# Editing a minibinder against a lipoyl-binding domain

The target is a lipoyl-binding domain-containing protein from Planctomycetaceae: MPRHFPTEPDFNPQETTALTAPHPGIDPAVEISGEITAWYLRNSEEFAAGDLLYQITWPGLVIDVSAETSGLLVRILAKLRDPVEPGQQVALVQLTNTI

The starting design is a 93-residue minibinder: SLSPEEVAWYIFMAHILKYAVENGGEFVLGDVRLKIKKSDSREVKKRKMAKAARENPEFREFFYVVLKLFRENDYPEFRALKKFMEEVEELLQ

The site comprises target strand residues W58, L61, V62 and I63 and loop residues P22 to I26, I32, P59 and G60. From the binder's first helix, F12 rests on target I26 and P59, I16 on target G60 and L61, and Y19 on target P24, L61 and I63. In the binder's first strand, E26 and V28 form backbone hydrogen bonds with target V62 and G60, respectively.

All structures and outcomes here are predictions, untested by experiment. Each step edits the running best, and its edits are carried forward only if the variant ranks better.

Step 1. G25M with R33A ranks far worse. Binder G25, in the first strand, grazes target L61 and V62, while binder R33, in the second, grazes V62. The variant cannot be placed reliably on the target. Losing glycine's small size and backbone freedom may disturb the strand, but the two edits cannot be separated.

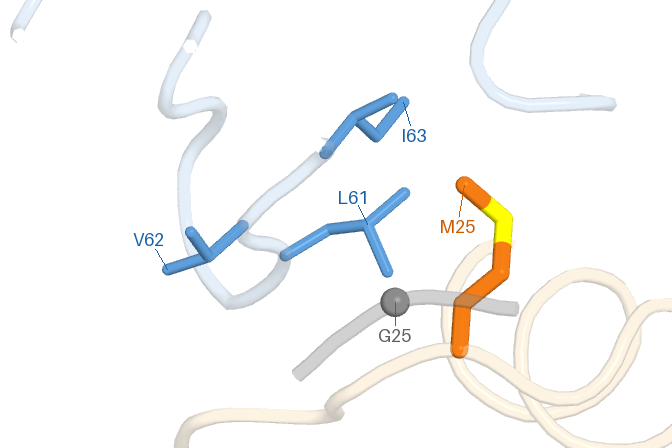
G25M near target L61, V62 and I63, with the old side chain gray, the new one orange and target residues blue. Each close-up shows one of several predicted models, with close polar atoms joined by dashes; the discussion ignores those that don't recur across predictions.

Step 2. Y19I with A20F also ranks far worse, and the binding mode becomes uncertain. In the first helix, the ring that covers target P24, L61 and I63 gives way to a shorter, branched side chain, while an alanine just touching target L61 becomes bulky. Lost coverage or new crowding could be responsible.

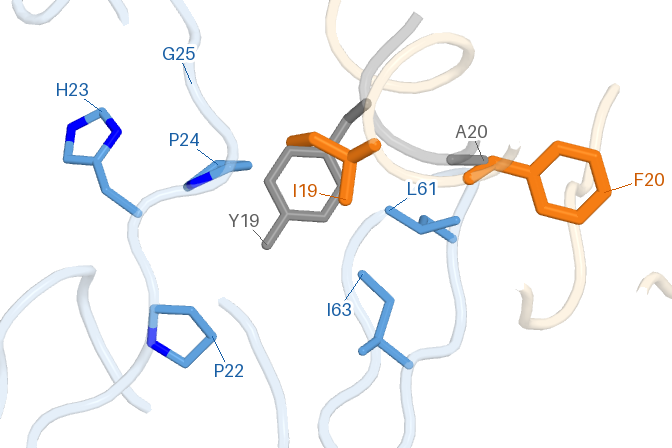
Y19I and A20F beside target P22 to G25, L61 and I63.

Step 3. H15N with I16K ranks far worse. Binder H15 lies at the fringe of target G25 and I26, and binder I16 sits against target G60 and L61. No dependable complex emerges. A charge on this nonpolar patch is a plausible cause, though the asparagine may contribute.

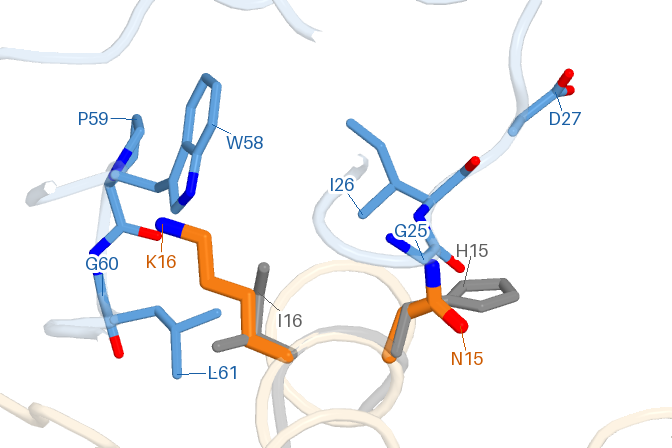
H15N and I16K, overlaid on the earlier pose, near target G25 to D27 and W58 to L61.

Step 4. I16S ranks about level with the running best and is not kept. Serine gives up the contact with target L61, but stays against target G60 and hydrogen-bonds to the backbone of target P59. Binder M13 also reaches target G60. These gains may offset the smaller nonpolar surface.

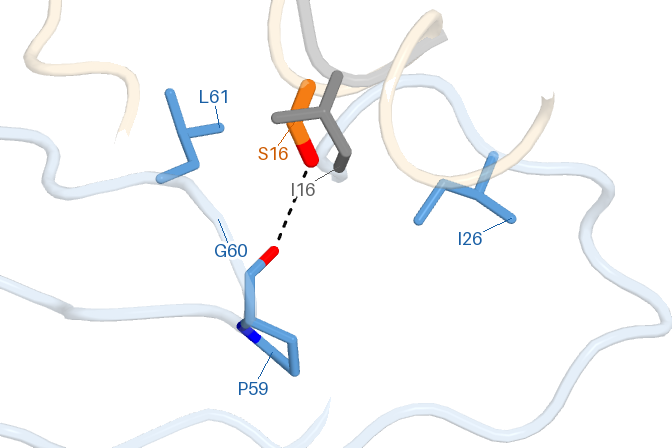
I16S beside target I26, P59, G60 and L61.

Step 5. With Y19N alone, the design ranks far worse and has no well-defined position on the target. Asparagine is short and polar, a poor substitute for a ring spanning target P24, L61 and I63. This single edit suggests that the interface depends on broad nonpolar coverage here.

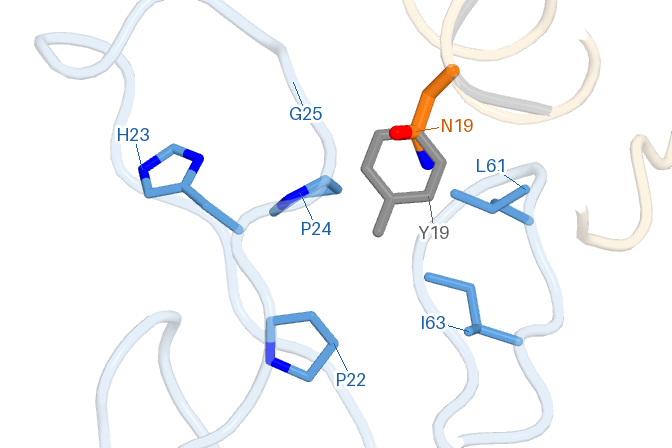
Y19N, overlaid on the earlier pose, near target P22 to G25, L61 and I63.

Step 6. F12M ranks worse. Phenylalanine lies against target I26 and P59, whereas methionine only brushes I26. Binder I16 gains contact with target I26 and loses target G60. Both side chains at position 12 are hydrophobic, so the flat shape of the ring probably matters.

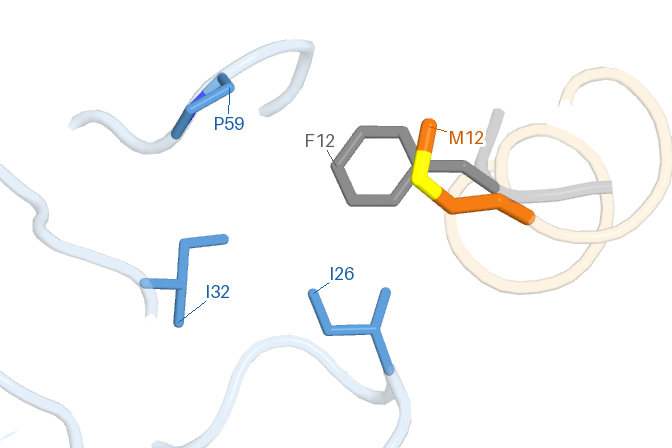
F12M near target I26, I32 and P59.

Step 7. E26M with F27S ranks far worse, leaving the complex poorly defined. Binder E26 pairs with target V62 through its backbone, which methionine could in principle also do. Binder F27 hardly meets target G60, but its ring may support the binder's own strand. Neither edit is tested alone.

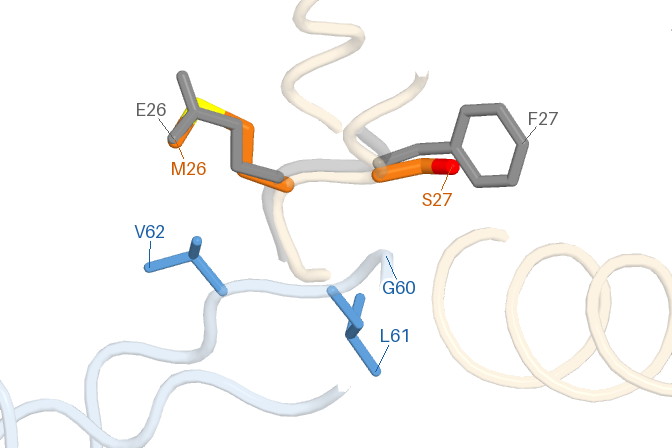
E26M and F27S beside target G60, L61 and V62.

Step 8. The pair H15Q and Y19D ranks far worse, with no trustworthy placement. Glutamine replaces a histidine that skims target G25 and I26, and aspartate replaces the ring over target P24, L61 and I63. Given step 5, a short, charged residue at position 19 is the likelier cause.

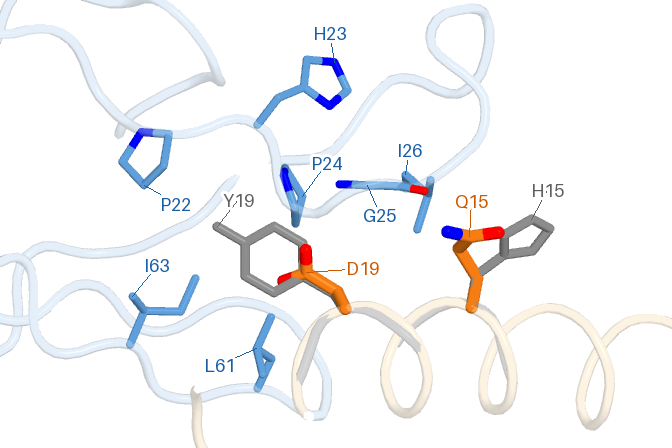
H15Q and Y19D, overlaid on the earlier pose, near target P22 to I26, L61 and I63.

Step 9. F12Y ranks better and becomes the running best. Tyrosine keeps the contacts with target I26 and P59, reaches target I32 and hydrogen-bonds to the backbone of P59. Binder H15 gains a hydrogen bond to the backbone of target G25, although binder I16 leaves target G60. The hydroxyl appears to add a polar anchor without sacrificing the ring's fit.

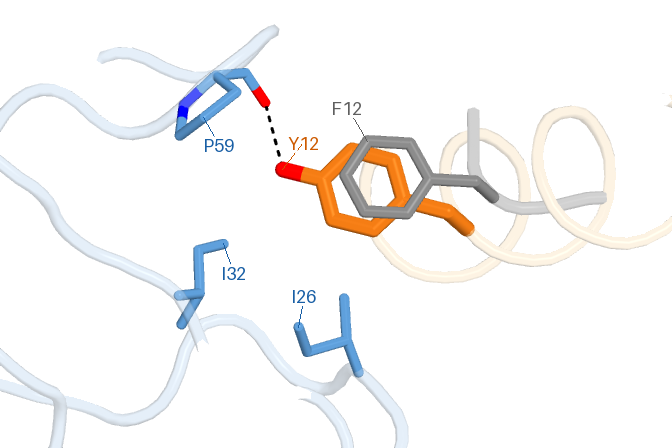
F12Y among target I26, I32 and P59.

Step 10. Y12V ranks far worse, and the model no longer settles on a binding mode. Valine is probably too short to bridge target I26, I32 and P59, and it has no hydroxyl for the P59 backbone. As in step 6, a nonaromatic hydrophobic residue falls short.

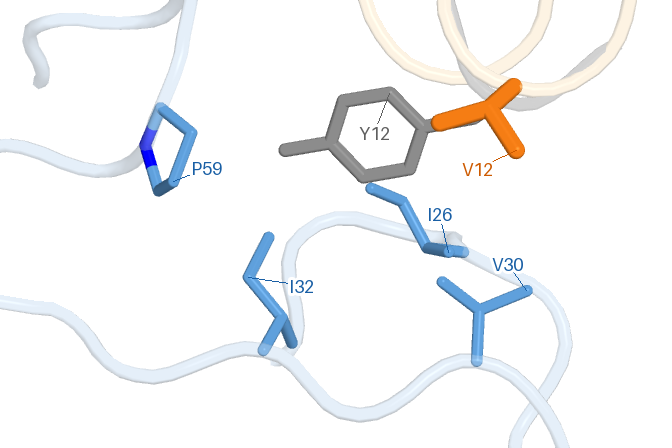
Y12V near target I26, V30, I32 and P59.

Step 11. E26R with F27S ranks far worse and again gives no reliable complex. The binder residue paired with target V62 reverses its charge, and the ring near target G60 is removed. F27S is shared with step 7, which casts suspicion on it without clearing either edit at position 26.

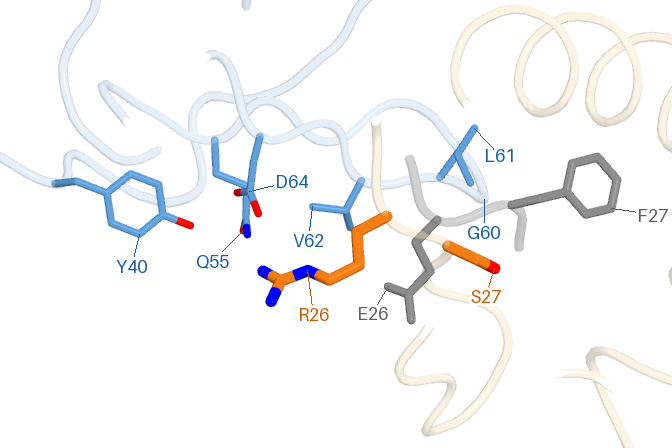
E26R and F27S near target Y40, Q55, G60 to V62 and D64.

Step 12. H15Q with E26Q ranks better, and both edits are carried forward. Binder Q15 stays against target G25 and I26, but hydrogen-bonds to the backbone of target D27 in place of G25. Binder Q26 preserves the pairing with target V62. Binder I16 regains target G60, and binder Y19 adds target H23. The helix seems to seat more fully, though neither edit can take sole credit.

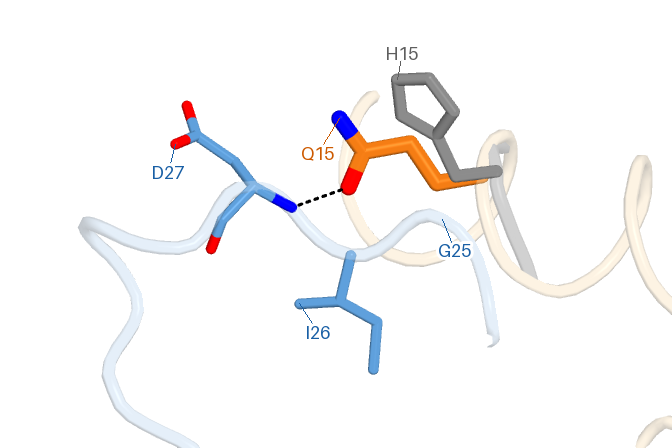
H15Q beside target G25, I26 and D27.

Step 13. Y12F with I16M leaves the ranking essentially unchanged and is not kept. Phenylalanine retains the ring contacts but loses the hydrogen bond to target P59. Methionine adds target P24 to isoleucine's contacts with target I26, G60 and L61. Binder M13 reaches target G60, binder Q15 switches its bond from target D27 to P24, and binder Y19 loses target H23. Gains and losses may cancel.

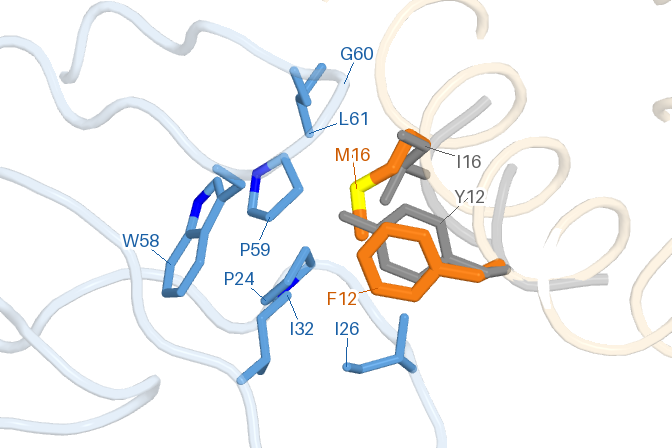
Y12F and I16M near target P24, I26, I32 and W58 to L61.

Step 14. I16T with Q26A also ranks about the same and is set aside. Threonine still meets target I26, G60 and L61, and alanine still pairs with target V62. Binder Y12 adds target V30, and binder M13 adds target G60. The strand pairing evidently needs no long side chain at position 26.

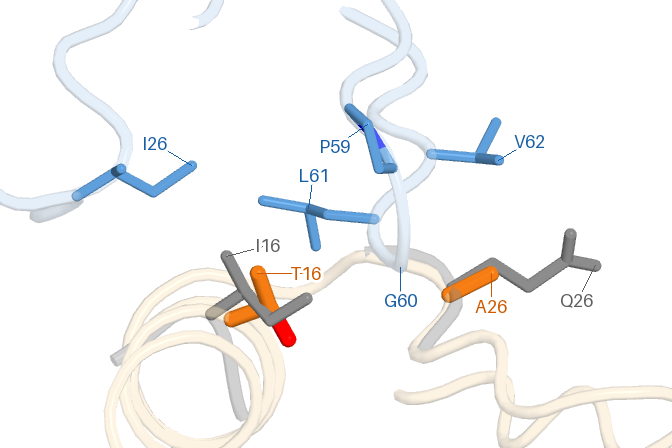
I16T and Q26A beside target I26 and P59 to V62.

Step 15. I16Q with G25R ranks far worse, with no convincing docked structure. A long polar side chain faces target I26, G60 and L61, while arginine replaces the binder glycine bordering target V62. Either could interfere, and the glycine's loss recalls step 1.

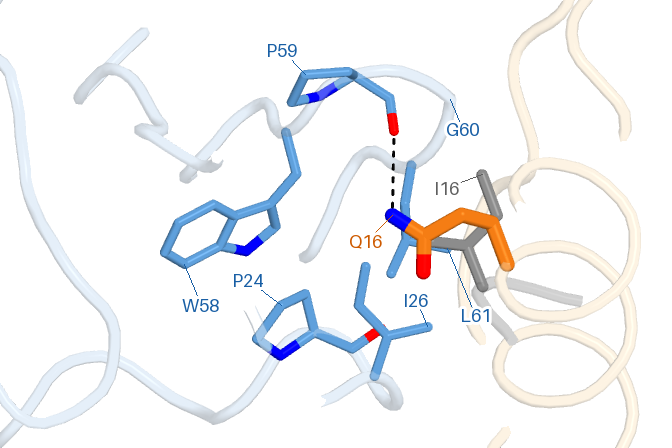
I16Q near target P24, I26 and W58 to L61.

Step 16. Q26H with F27Q ranks far worse. Histidine keeps the backbone bond to target V62 and also leans against that residue, while glutamine, like phenylalanine before it, only skims target G60. These contacts do not explain the drop. As in steps 7 and 11, binder F27 is lost, hinting at a structural role.

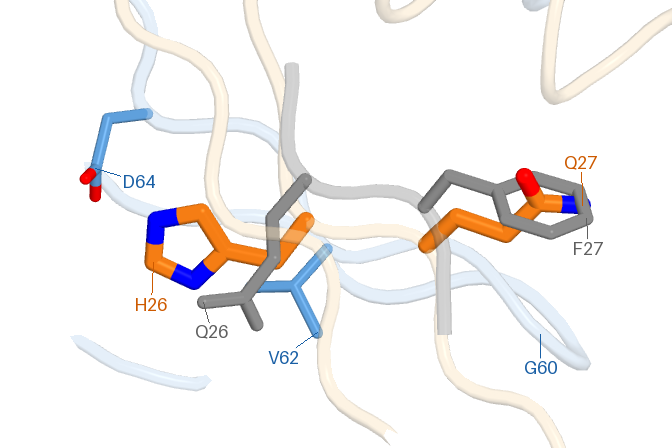
Q26H and F27Q near target G60, V62 and D64.

Step 17. Q15H with P57E ranks far worse. Histidine bonds to the backbone of target G25 in place of D27, and binder Y19 loses target H23. Binder position 57, in the third helix, has no persistent target contact before or after. Earlier designs tolerate H15, so losing the proline may affect the fold, but this is not isolated.

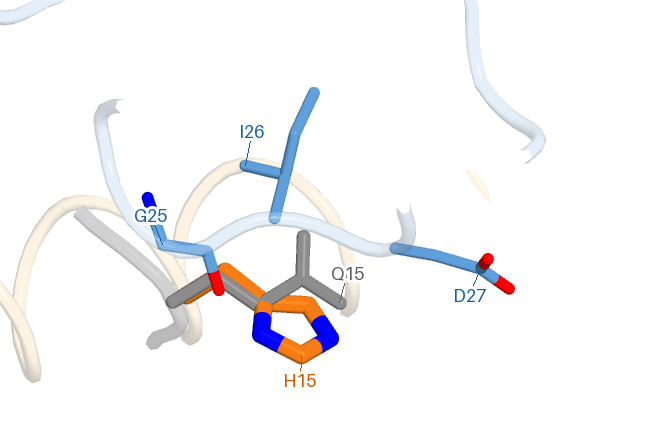
Q15H beside target G25, I26 and D27.

Step 18. I16S, tried on the current running best, ranks worse. Isoleucine's contacts with target I26, G60 and L61 give way to glancing ones with P59, G60 and L61. Binder M13 reaches target G60, but binder Q15 loses its bond to target D27. The compensating serine hydrogen bond of step 4 is absent, perhaps because binder Y12 now bonds to target P59.

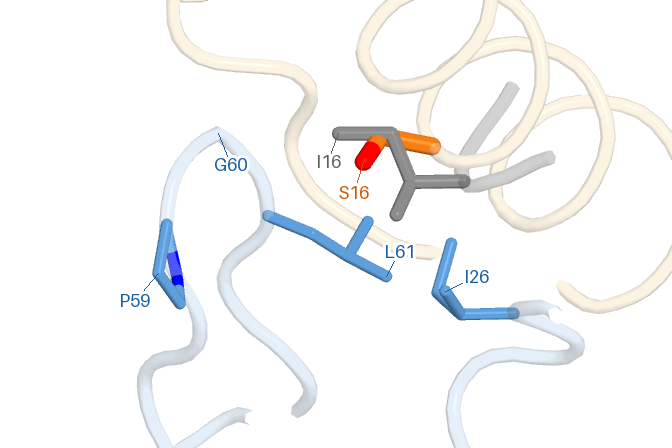
I16S near target I26, P59, G60 and L61.

Step 19. I16M with E89D ranks better, and both edits are kept. Methionine covers target I26, G60 and L61, as isoleucine does. Binder M13 gains target G60, and binder Q15 moves its hydrogen bond from target D27 to the backbone of P24. Binder position 89, in the fourth helix, stays clear of the target. A flexible methionine may fit more closely, consistent with step 13, but a contribution from E89D cannot be excluded.

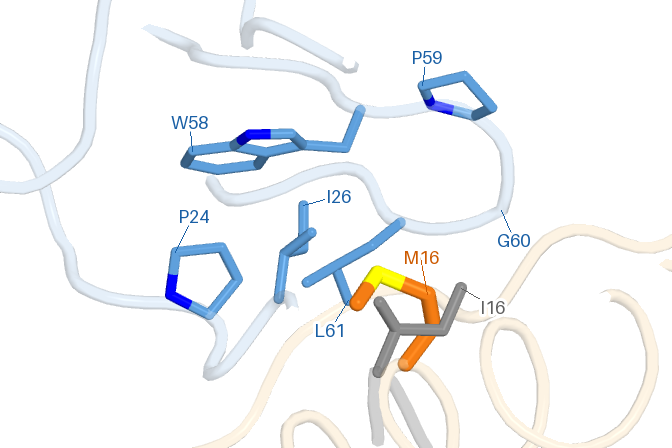
I16M beside target P24, I26 and W58 to L61.

The overall best carries F12Y, H15Q, I16M, E26Q and E89D. It ranks far better than the start, and its interface is predicted with confidence.

Its sequence is: SLSPEEVAWYIYMAQMLKYAVENGGQFVLGDVRLKIKKSDSREVKKRKMAKAARENPEFREFFYVVLKLFRENDYPEFRALKKFMEEVDELLQ

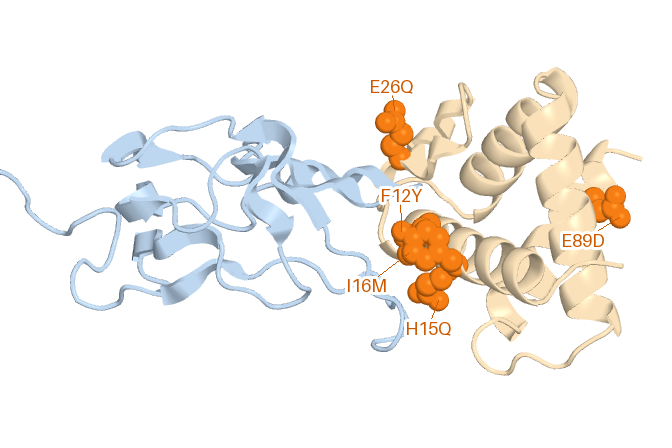
The final complex, with the target pale blue, the binder pale orange and side chains that differ from the start as orange spheres.

For this target, the predictions favor a helix covering the nonpolar surface and a strand pairing with the target backbone. Binder position 12 does best with tyrosine, whose ring meets target I26, I32 and P59 and whose hydroxyl can bond to the P59 backbone. Position 19 favors keeping tyrosine over target H23, P24, L61 and I63. Between them, position 16 suits methionine or isoleucine against target I26, G60 and L61, with binder M13 alongside. Threonine appears tolerated at 16, and serine only in some contexts. At position 15, glutamine offers a hydrogen bond to the target's loop backbone.

Binder positions 26 and 28 supply backbone bonds to target V62 and G60, and the side chain at 26 has some latitude. The predictions argue against nonaromatic residues at 12 and short or charged ones at 19. Less certainly, because the evidence comes from paired edits, they discourage lysine or glutamine at 16 and replacing binder G25, F27 or P57.